The starting design is a 123-residue nanobody modelled against zebrafish Band 4.1-like protein 4 (epb41l4a). All structures and effects described here come from computational prediction, and real binding may differ.

Target sequence: FYCEVLLLDESKLILTTQQQGIKKSTRGSVVLDYVFSHVNLAETEYFGVRYCDRSHQTFWLDPSKTLAEHKDLIATGPPYTLYFGVKFYAEDPGKLKEEITRYQFFLQVKQDVLQGRLPCAFNISAQLAALAIQSELGDYDPYKHTAGYVSEYRFVPDQKEDLEDSIEQIHKTLLGQVPAEAENNYLAIAKTLEMYGVDLHPVFGEKQAEYFLGLTPVGVVVYKNKTQVGKYFWPRITKVYFKETQFELRVLGRDCNETSFFFDAASKTACKNLWKCCVEHHTFFRMPE

Starting nanobody: ELQLVESGGGLVQAGGSLTVSCAASGFTFSDYAMGWSRQAPGKERELVAGITSGGYTYYADTVKGRFTISRDNAKNTLYLQMNSLKPEDTAMYYCAAGDEGTYVIHPSEYDYWGQGTQVTVSG

Numbering runs sequentially along each chain, without an antibody scheme. The nanobody's CDR3 lies along a target strand, where its G101, Y103 and I105 form backbone hydrogen bonds with target F242, V240 and T238. Binder E100 makes a salt bridge with target K272, and E109 with K239 and R250. CDR2 meets a neighbouring helix, placing T52 against target W275 and Y56 against V279 and E280.

## Variant 1: positions 57, 103 and 105

T57Q/Y103T/I105T is predicted to diminish binding sharply, and no reliable pose emerges. Binder Y103 ordinarily rests on target V240, V279 and H282 and hydrogen-bonds to H282 and T283. Threonine is probably too short to span strand and helix this way, although the swaps at I105, which lies on target T238, and T57, which grazes T283, may share the blame.

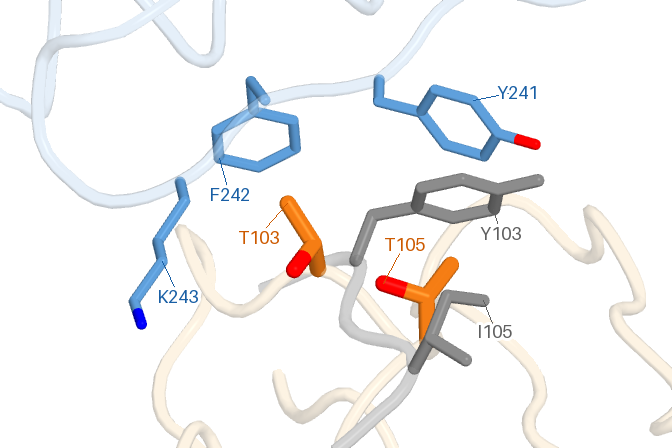
Y103T and I105T near target Y241, F242 and K243, with the old binder laid onto the new pose (old side chains gray, new ones orange, target residues blue). Throughout, dashed lines are the polar contacts of just the one model drawn; the text follows the consensus of the predictions, so the two can differ.

## Variant 2: positions 31, 104 and 108

D31Y/V104T/S108D, also made on the starting design, greatly diminishes predicted binding. The nanobody can no longer be placed with confidence. Of the three original residues, only V104 steadily touches the target, at K239, so the contacts do not explain so large a loss.

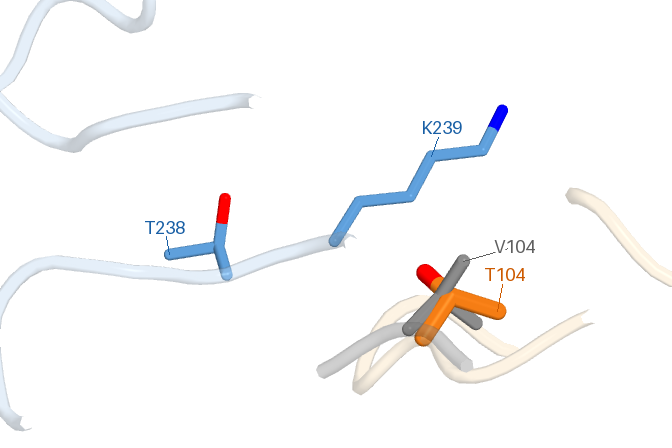
V104T beside target T238 and K239.

## Variant 3: positions 56, 104 and 108

Y56W/V104T/S108D is predicted to boost binding strongly and becomes the best design so far. Binder W56 keeps tyrosine's contacts with target V279 and E280, including the hydrogen bond, and its larger ring reaches T283. T104 stays against target K239 while its hydroxyl bonds to the backbone of T238, which valine cannot do. Binder H106 also gains a hydrogen bond to target E258.

Two of these swaps appear in variant 2, suggesting that D31Y is harmful there, that Y56W is decisive here, or both.

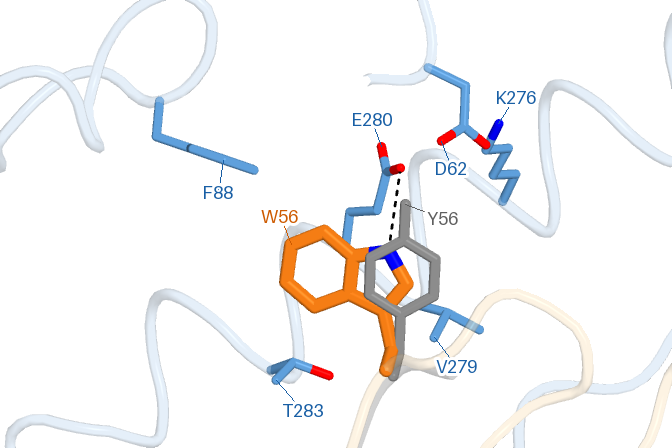
Y56W among target D62, F88, K276, V279, E280 and T283.

## Variant 4: positions 53, 56 and 106

Adding S53R/W56K/H106Y diminishes modelled binding severely and leaves the pose uncertain. The swaps remove the W56 ring from the target helix, replace the histidine bonded to target E258, and put a long arginine where serine only brushes target W275. Any of these could be responsible.

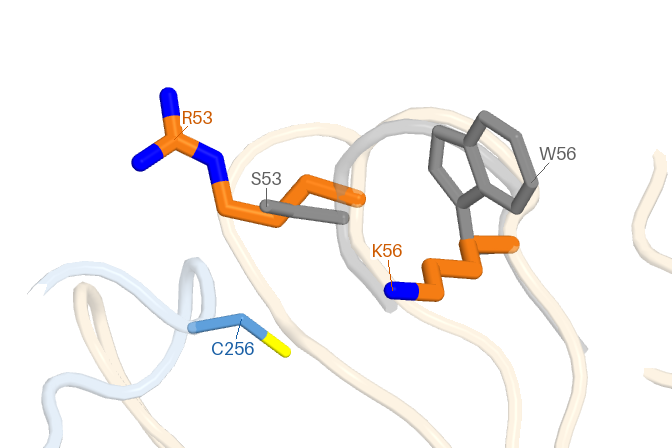
W56K and S53R with target C256, the old binder laid onto the new pose.

## Variant 5: positions 54, 56 and 108

G54E/W56Y/D108E is predicted to boost binding over variant 3, and all three swaps carry forward. Where glycine merely grazes target S64, binder E54 lies against W275 and forms salt bridges with K65, K272 and K276. This lysine cluster plausibly outweighs repulsion from nearby target D62, though the swap is not tested alone. The restored Y56 contacts target K276, V279 and E280, while E108 has no stable partner.

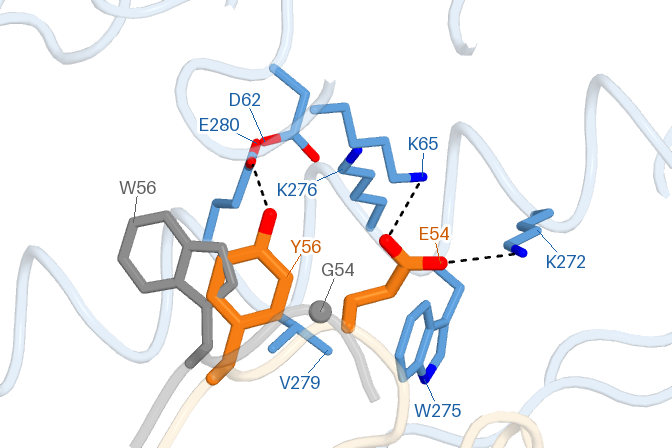
W56Y and G54E with target D62, K65, K272, W275, K276, V279 and E280.

## Variant 6: five CDR positions

With E54V/Y56N/E100Y/I105N/E109D, expected binding is greatly diminished, and no dependable pose remains. Binder E54 and E100 both lose the charge that pairs them with target lysines, and the shorter D109 may struggle to reach target K239 and R250. Lost salt bridges are a likely cause, but five simultaneous swaps cannot be disentangled.

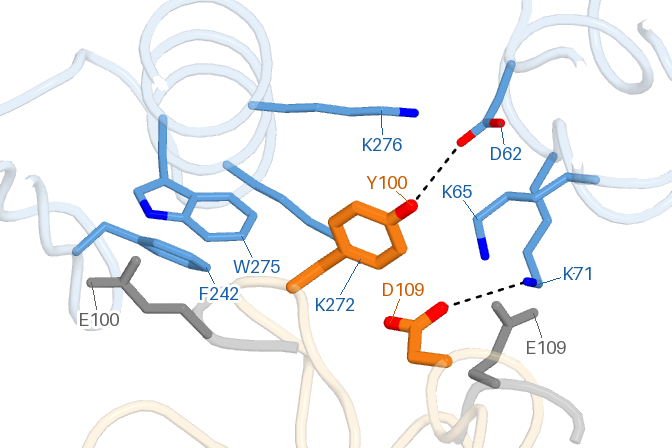
E100Y and E109D with target D62, K65, K71, F242, K272, W275 and K276, the old binder laid onto the new pose.

## Variant 7: CDR2 with positions 64 and 108

G50M/G55R/Y56V/K64S/E108D gives a slight predicted boost to binding and replaces variant 5 as the best design so far. Binder V56 sits against target V279, E280 and T283 without tyrosine's hydrogen bond. K64S removes a positive charge near target R286, which may ease repulsion. The backbone of binder Y59 now bonds to that arginine, while Y58 settles against target H282 and E54 against K272. R55 only skims target S64, and M50 and D108 make no lasting contact.

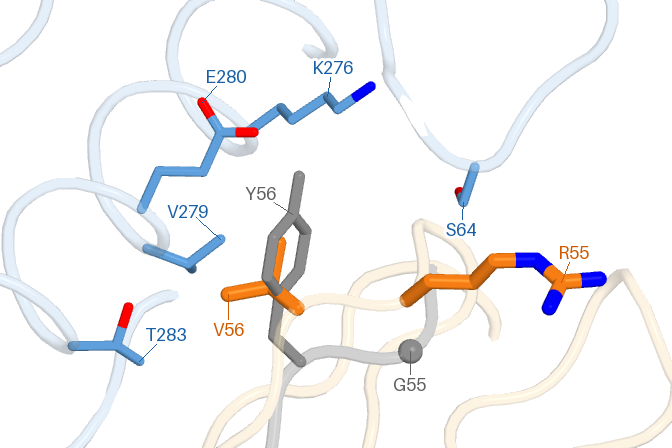
Y56V and G55R near target S64, K276, V279, E280 and T283.

## Variant 8: position 56

V56N leaves predicted binding essentially unchanged and is not kept. Asparagine retains only target V279 from valine's three partners, suggesting that broad coverage here is dispensable in this design. The hydrogen bond to target R286 passes from binder Y59 to Y58, and E54 loses its close fit against target K272.

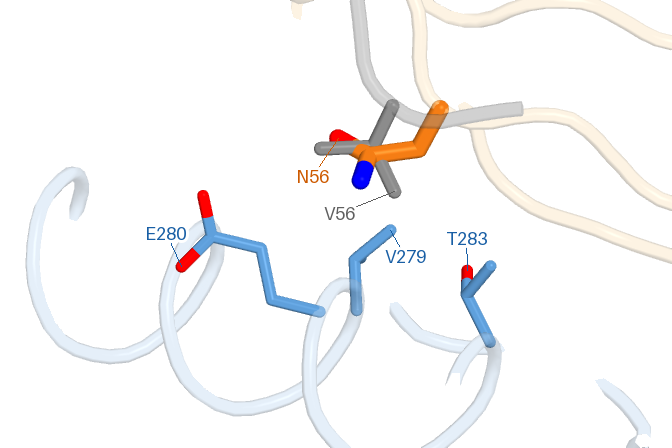
V56N beside target V279, E280 and T283.

## Variant 9: positions 56 and 64

V56A/S64E is predicted neither to boost nor to diminish binding appreciably, so variant 7 stands. Alanine hardly reaches target V279 and T283, whereas binder E64 rests on M287, and Y58 again takes over the bond to target R286. The changes may offset each other or simply matter little.

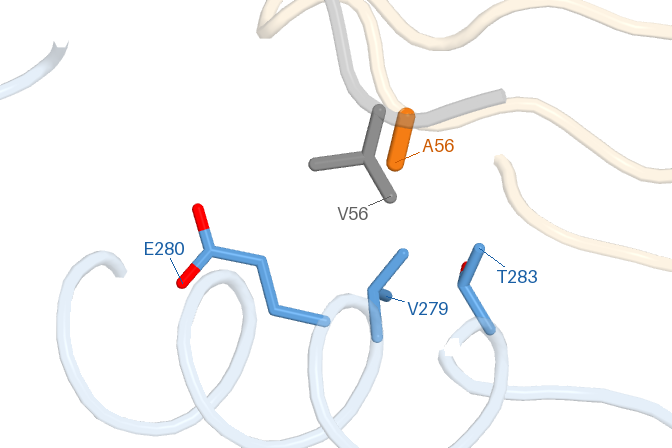
V56A beside target V279, E280 and T283.

## Variant 10: position 108

D108E makes no real difference to computed binding and is set aside. Neither acid holds a contact with the target. The bond to target R286 once more shifts from binder Y59 to Y58, apparently without cost.

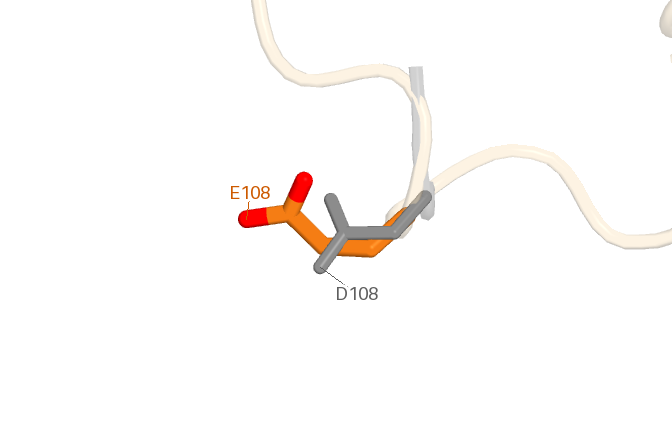
D108E, with no target residue close enough to draw.

## Variant 11: positions 56, 64 and 96

V56S/S64E/A96V is predicted to boost binding slightly over variant 7, making this the best design so far. The swapped residues offer little explanation: S56 only brushes the target helix, E64 grazes target M287, and V96 has no steady partner. The benefit may be indirect, since binder T104 gains a hydrogen bond to target R250, although Y58 loses its contact with H282.

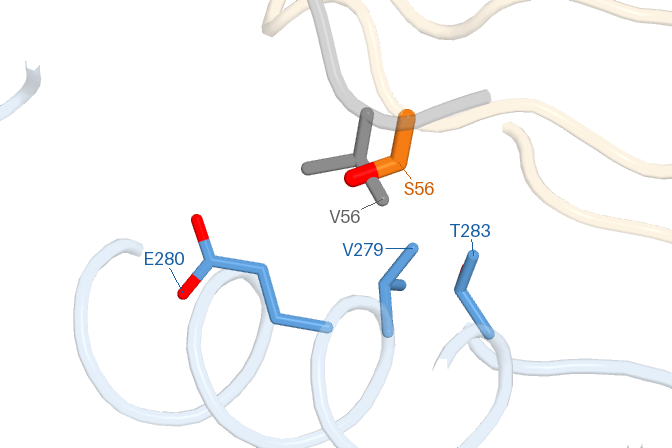
V56S beside target V279, E280 and T283.

## Variant 12: positions 64, 96 and 105

Predicted binding holds level after E64S/V96A/I105M, and the swaps are dropped. Binder M105 loses isoleucine's close fit and backbone bond with target T238, and T104 loses its bond to R250. New contacts from binder Y58 to target H282 and from Y103 to T283 may compensate. Binder S64 and A96 have no stable contacts.

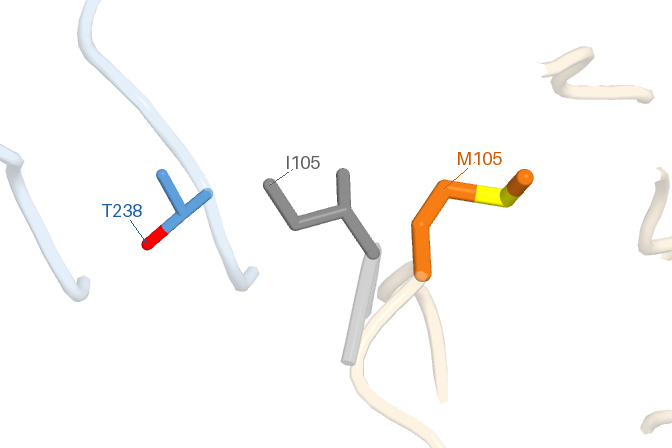
I105M beside target T238.

## Variant 13: position 108 again

D108E, now made on variant 11, has no appreciable effect on expected binding. The charge is conserved and neither side chain engages the target, so the extra methylene probably has little to influence.

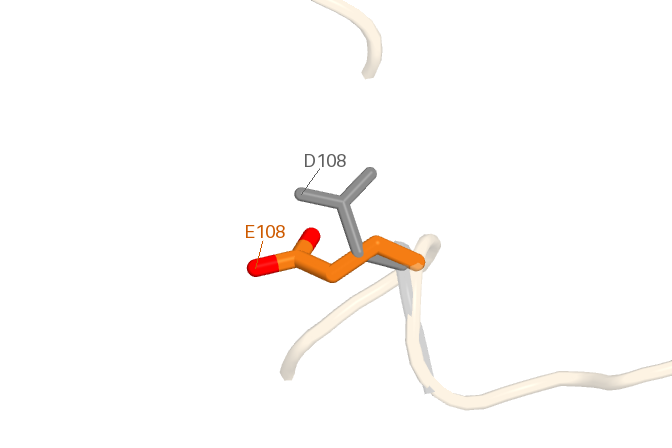
D108E, with no target residue near enough to show.

## Variant 14: position 106

H106S is predicted to leave binding about the same and is not adopted. Serine gives up histidine's hydrogen bond and packing with target E258 and only grazes R250. Binder T104 also loses its bond to the target T238 backbone. Neither hydrogen bond therefore seems essential in this setting.

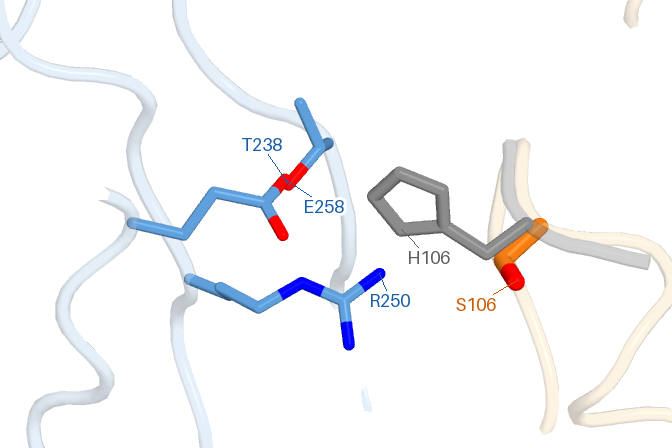
H106S near target T238, R250 and E258.

## Variant 15: positions 96 and 105

V96A/I105M roughly matches variant 11 in modelled binding and does not displace it. As in variant 12, the hold on target T238 loosens and T104 releases target R250, while binder Y58 and Y103 gain helix contacts. The backbone of binder T57 also bonds to target R286, perhaps helping to balance the losses.

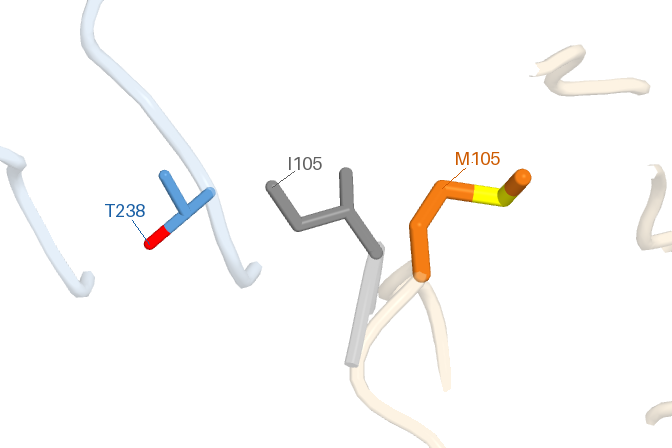
I105M next to target T238.

## Variant 16: positions 64 and 96

E64S/V96A brings no clear change in predicted binding and is not carried forward. Neither new residue steadily touches the target. Binder Y58 trades target R286 for H282, D99 gains a salt bridge with target K243, and T104 loses its bond to T238. Undoing two of variant 11's swaps thus appears to cost little.

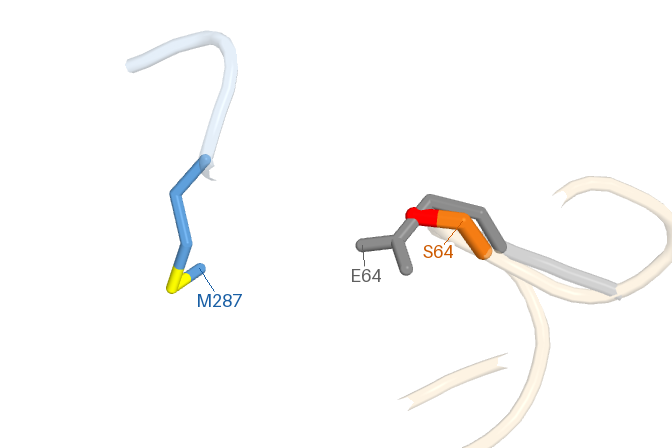
E64S near target M287.

## The resulting design

Variant 11 is the best overall, and its predicted binding is far stronger than that of the starting design. Its net swaps are G50M/G54E/G55R/Y56S/K64E/A96V/V104T/S108D.

Final nanobody: ELQLVESGGGLVQAGGSLTVSCAASGFTFSDYAMGWSRQAPGKERELVAMITSERSTYYADTVEGRFTISRDNAKNTLYLQMNSLKPEDTAMYYCVAGDEGTYTIHPDEYDYWGQGTQVTVSG

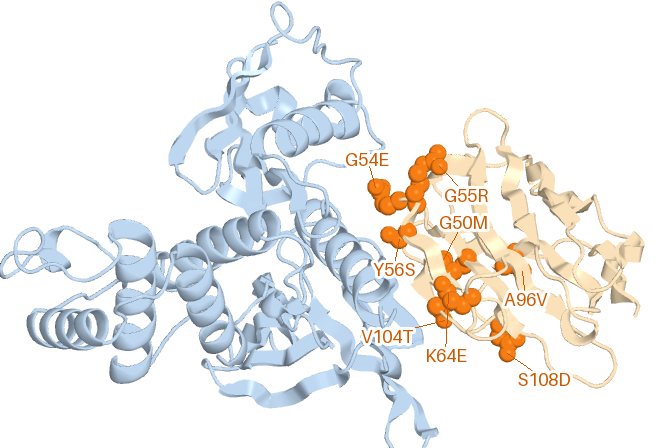
The whole final complex, with the target pale blue, the binder pale orange and side chains that differ from the start as orange spheres.

## What this target wants

The predictions favor a CDR3 whose backbone pairs with the target strand from T238 to F242, with an aromatic Y103 reaching across to the helix and a small hydroxyl-bearing T104 beside it. They also favor acidic side chains facing the target's basic patches: binder E54 at K65, K272 and K276, E100 at K272, E109 at K239 and R250, and D61 at R286. Most of these preferences are inferred from contacts and grouped swaps.

Once E54 and the later swaps are present, binder position 56 accepts small or polar residues. Position 64 takes serine or glutamate, 105 tolerates methionine, 106 tolerates serine, and 108 takes either acid. The predictions disfavor combinations that shrink Y103, strip the charges from E54 and E100, or put basic residues at 53 and 56, and they give reason for caution with tyrosine at 31.